The target is an SCP2 domain-containing protein from Actinomycetota, belonging to a family generally associated with lipid binding. The site considered here is a largely helical surface with an adjoining strand and loops, where methionines and other nonpolar side chains lie among polar ones.

Target sequence: MTHRFLSDEWIDAVLSLQEEYRDLVTPTEHSITMNQLIEDTPFGDEPVRMHLDSRSGLTRFGKGHLPEADVTITTDYETAMALFVEGDPQAAMQAFMSGRIAVEGDIAKMMAMQIANAEPTEIQQEVARRLREMTEL

The binder is a nanobody of 117 residues, with three variable loops, CDR1 to CDR3, on a supporting framework.

Starting sequence: QVQLQESGGGLVQAGGSLRLSCKASGITEIIEVNTWYRQAPGKERELVALIIRGGLTFTVDSVKGRFTISRDNVQNTVYLEMNNLKPEDTAVYYCNAMTFETGERYWGQGTQVTVSS

Residues are numbered sequentially along each chain, not by an antibody convention. All structures and binding effects described here are computed, not measured in a laboratory. Each variant is made from, and compared with, the best design so far, called the incumbent. The first incumbent is the starting nanobody, which has no reliably predicted position on the target.

The first mutation, T102G in CDR3, is likely to benefit binding. The nanobody now settles into a defined pose, with G102 just grazing target V103 and I107. So faint a contact hardly explains the gain, though removing the side chain may relieve crowding or let the loop bend more freely. T102G is carried forward.

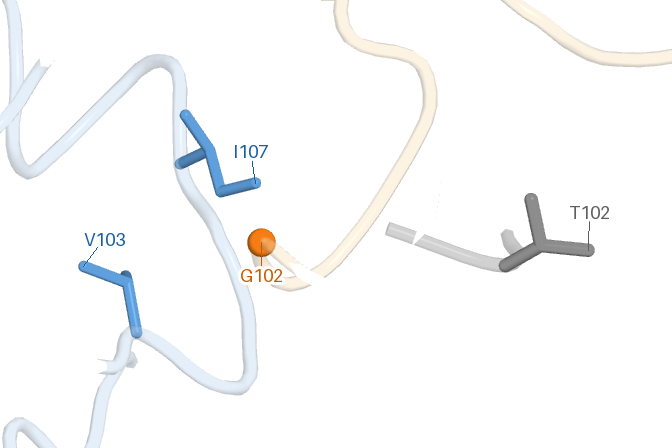
T102G near target V103 and I107, with the old binder laid onto the new pose; in the close-ups, old side chains are gray, new ones orange and target residues blue. Throughout, dashed lines are the polar contacts of just the one model drawn; the text follows the consensus of the predictions, so the two can differ.

With F58Y in CDR2, the binder is expected to bind about as tightly. The phenylalanine rests against target Q90, M93, I115 and A118. Tyrosine keeps the last three contacts and forms a hydrogen bond to Q90, which perhaps only repays the cost of taking its hydroxyl out of water. The incumbent stands.

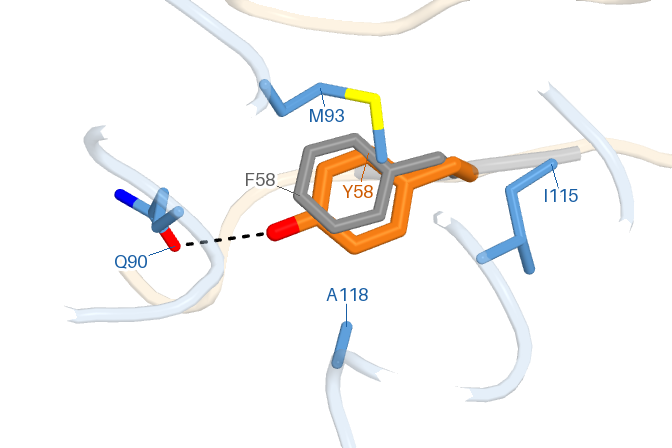
F58Y with target Q90, M93, I115 and A118.

Together, V33L in CDR1 and F58W push predicted binding sharply upward. Valine only brushes target M97, I107 and M111, whereas the longer leucine packs against all three. Tryptophan lies against target Q90, M93 and I115, giving up A118. The backbones of binder L47 and T59 gain hydrogen bonds to target Q94 and Q90, and binder F100 meets target D106, while binder E32, T35 and L56 each lose a contact. Better filling of a nonpolar surface is a plausible cause, but neither mutation can be credited alone. Both are kept.

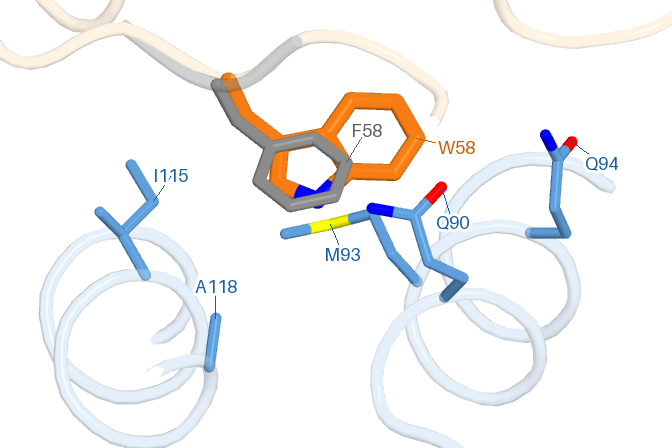
F58W with target Q90, M93, Q94, I115 and A118.

As a variant of the incumbent, G54D in CDR2 is predicted to be about equally effective. Neither glycine nor aspartate makes lasting contact with the target, so the added charge presumably stays in water. A new contact between binder Y37 and target M97 brings no evident benefit, and the mutation is not retained.

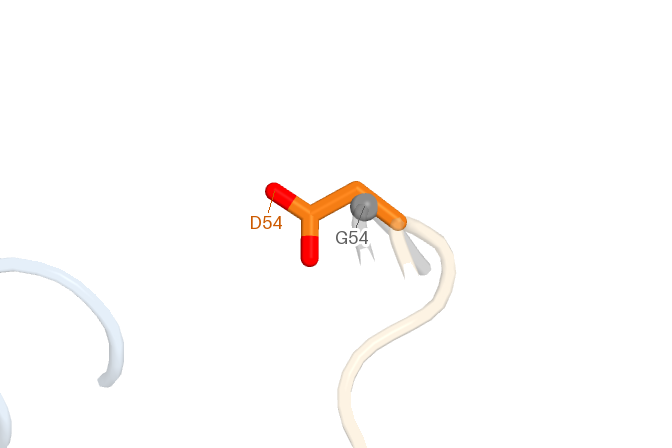
G54D, with no target residue close enough to be drawn.

The pairing of I52K in CDR2 with F100H in CDR3 greatly hurts predicted binding. In the incumbent, I52 sits against target M111 and A112, and F100 against target G105 and D106; the variant has no dependable pose. Burying a lysine charge against nonpolar residues would be costly, but the more polar ring at 100 may also contribute. Both mutations are dropped.

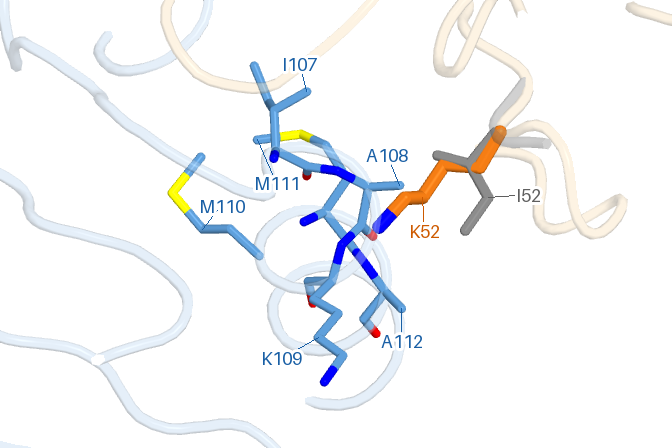
I52K near target I107 to A112, with the variant laid onto the earlier design's pose.

For L33S with I52M, the predicted direction is steeply downward. Again no pose can be assigned with confidence. Serine is too small and polar to replace leucine against target M97, I107 and M111, and a flexible methionine may fit target M111 and A112 less snugly than isoleucine. The two effects cannot be separated, and the incumbent remains.

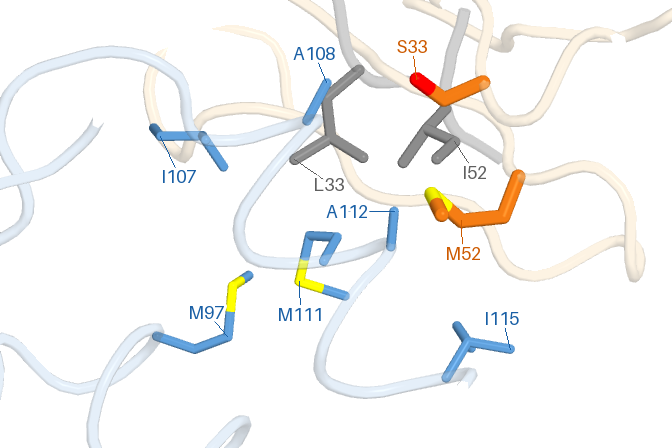
I52M and L33S with target M97, I107, A108, M111, A112 and I115.

L50F with T59V, both in CDR2, is likely to be highly detrimental. Leucine 50 touches only target M97, while phenylalanine also reaches M93, M111 and I115, and binder Y37 and M98 gain contacts. Yet binder residues 59 and 61 both lose their backbone hydrogen bonds to target Q90. Valine has the same backbone groups as threonine, so this suggests that the binder sits differently, perhaps wedged by the ring. Neither mutation is kept.

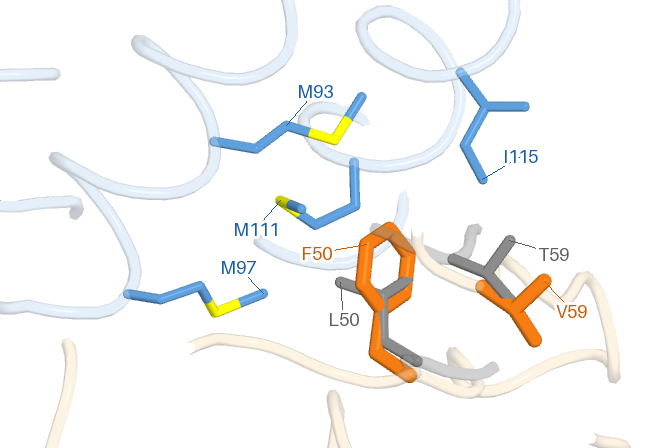
L50F and T59V with target M93, M97, M111 and I115.

With L50F and the CDR3 mutation M98L, the binder is expected to bind far less tightly. The phenylalanine again spreads over four target residues, and L98 adds target F96 to methionine's contact with I107. Binder L33 moves from target I107 and M111 toward F96, and despite other new contacts, the hydrogen bond from binder T59 to target Q90 disappears. Its loss in both L50F variants points toward the ring, although L50F is not tested alone. The incumbent is unchanged.

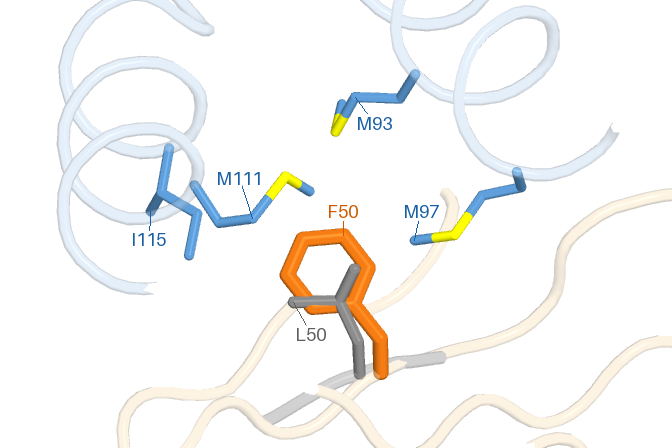
L50F with target M93, M97, M111 and I115.

Combining L33F with L50Y drives predicted binding far downward. Both original leucines lean on target M97, with L33 also against I107 and M111, and the variant has no convincing pose. Two aromatic rings may be too much bulk around one methionine. The leucines stay.

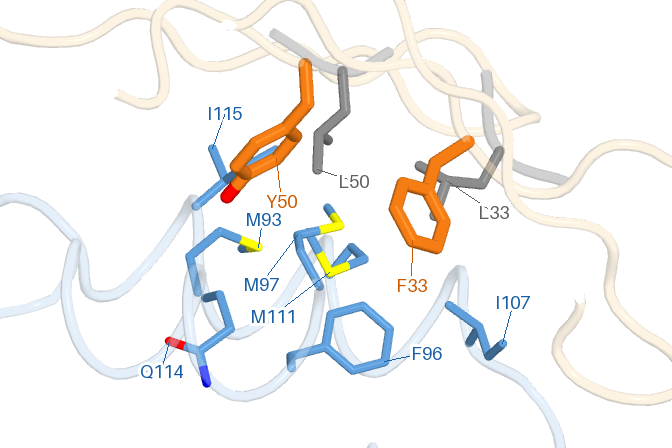
L33F and L50Y with target M93, F96, M97, I107, M111, Q114 and I115.

The variant carrying M98R and R105S, both in CDR3, is predicted to be a stronger binder than the incumbent. Arginine 98 preserves methionine's packing against target I107 and adds a hydrogen bond to the backbone of target V103. This suits a side chain with a nonpolar stem and a hydrogen-donating tip. At binder position 105, serine gives up only a glancing contact with target M97. The new bond may explain the gain, but the mutations are tested only as a pair, and both are carried forward.

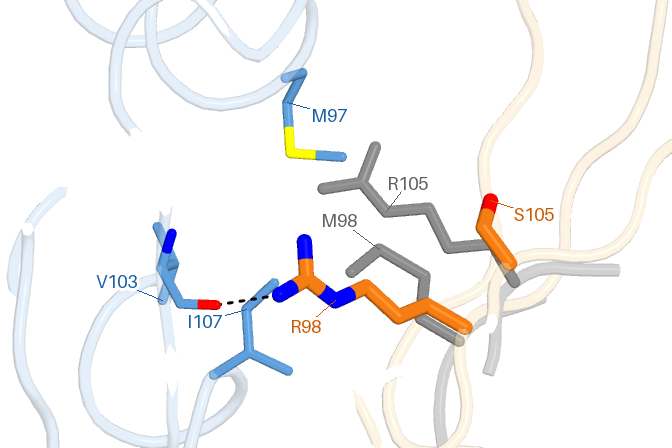
M98R and R105S with target M97, V103 and I107.

The E104L change in CDR3 is essentially neutral for predicted binding. Neither side chain engages the target steadily, so the added hydrophobic surface apparently has nothing to pack against. Glutamate is retained.

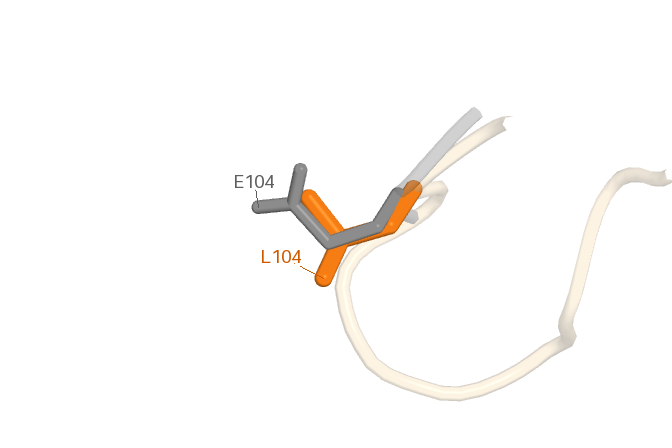
E104L, with no target residue near enough to be shown.

For L33I with F100D, the computed effect on binding is a clear decline. In this incumbent L33 contacts target M97 and I107, and isoleucine keeps both while adding M111. Aspartate, however, loses the ring's packing against target G105 and D106, and may be repelled by the latter. That is the likelier cause, though it is not isolated. New contacts, including a salt bridge from binder K64 to target E119, do not compensate, and the variant is set aside.

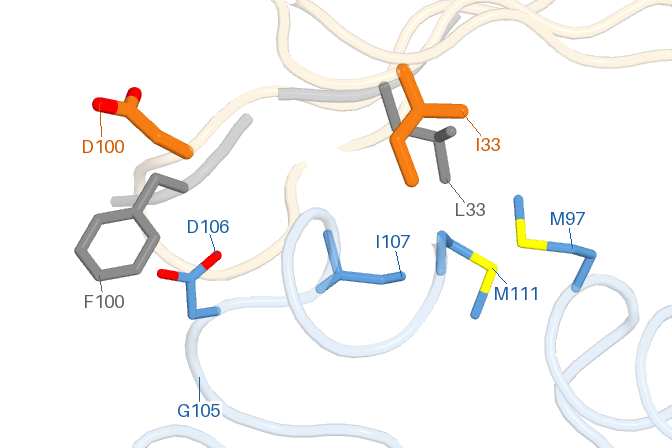
L33I and F100D with target M97, G105, D106, I107 and M111.

E32D in CDR1 with L56S in CDR2 is likely to be strongly unfavorable. E32 lies near the like charge of target D106, and L56 rests on target A112. The variant adopts a different pose, with D32 against target H30 and hydrogen-bonded to the backbone of target S31, and with S56 against target I115. These contacts belong to another arrangement and say little about either mutation locally. The incumbent holds.

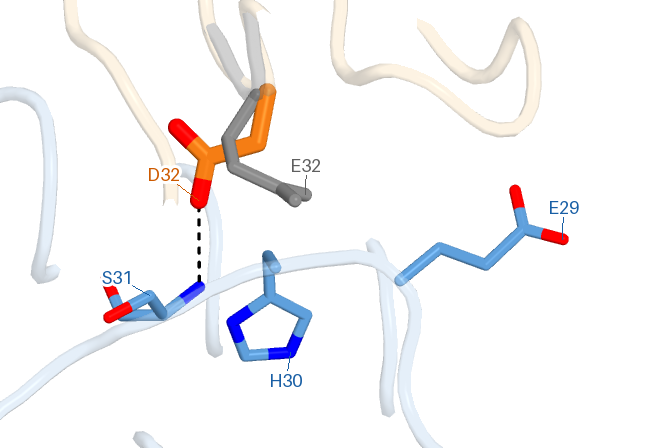
E32D near target E29, H30 and S31, with the old binder laid onto the new pose.

With L56S alone, the binder is expected to bind less tightly. Serine trades the contact with target A112 for one with I115, and binder R98 loses its hydrogen bond to target V103. Leucine may therefore help seat the wider interface. The loss is smaller than with the preceding pair, suggesting that E32D adds to the damage there. L56 stays.

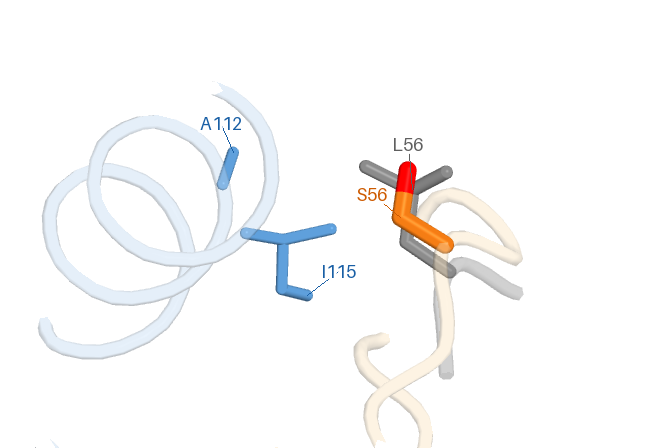
L56S with target A112 and I115.

W58Y together with R98Y sends predicted binding sharply downward. The incumbent uses W58 against target Q90, M93 and I115, and R98 against target V103 and I107; the variant cannot be placed reliably. Tyrosine matches phenylalanine at 58 in an earlier design, but that does not show it can replace tryptophan, so either mutation may be responsible. Neither is adopted.

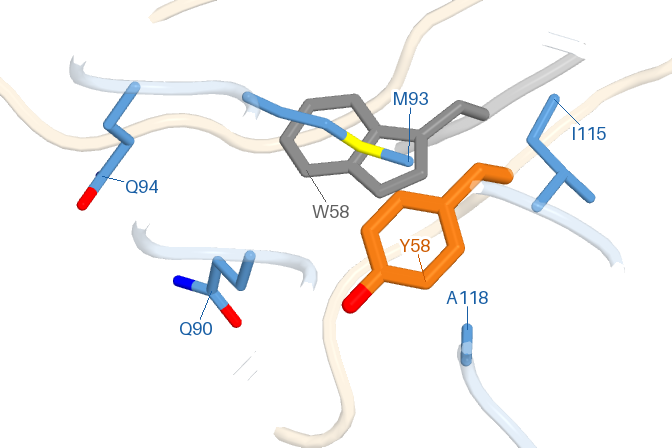
W58Y with target Q90, M93, Q94, I115 and A118.

As a variant of the incumbent, L50V is predicted to be a much weaker binder. The shorter valine no longer reaches target M97, and binder L33 loses that contact too, while binder K64 gains a salt bridge to target E119. Since the variants with rings at 50 also fare badly, this position appears to need a closely matched size. Leucine is retained.

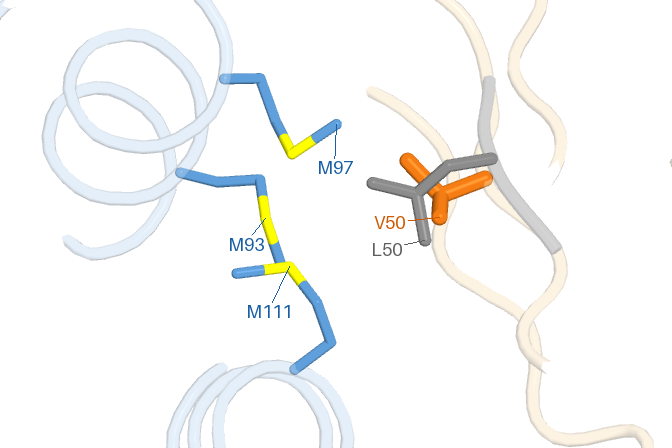
L50V with target M93, M97 and M111.

The best design overall combines V33L, F58W, M98R, T102G and R105S. It is predicted to bind far better than the starting nanobody, with moderate confidence in the modelled interface.

Final sequence: QVQLQESGGGLVQAGGSLRLSCKASGITEIIELNTWYRQAPGKERELVALIIRGGLTWTVDSVKGRFTISRDNVQNTVYLEMNNLKPEDTAVYYCNARTFEGGESYWGQGTQVTVSS

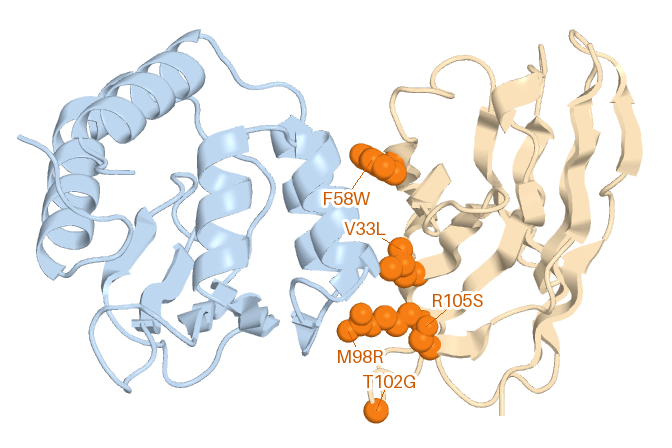
The whole final complex, with the target pale blue, the binder pale orange and side chains that differ from the start shown as orange spheres.

For this target, the predictions favor a fitted nonpolar core around its M97, I107, M111 and A112, supplied by binder L33, L50, I52 and L56. The evidence is most direct for the leucines at 50 and 56, each tested by a single mutation. The favored design also places a large aromatic side chain, W58, against target Q90, M93 and I115, and another ring, F100, against target G105 and D106. Glycine is preferred to threonine at binder position 102.

Hydrogen bonds surround this core in the model: binder R98 reaches the backbone of target V103, binder Y37 the backbone of target M97, the backbone of binder L47 target Q94, and binder T59 and D61 target Q90. The predictions argue against shortening binder residues 50 and 56 and, less directly, against rings at 33 and 50 or polar replacements at 33, 52 and 100. The changes tried at 54 and 104 offer nothing, and extra contacts are a poor guide when they come at the expense of the established packing and hydrogen bonds.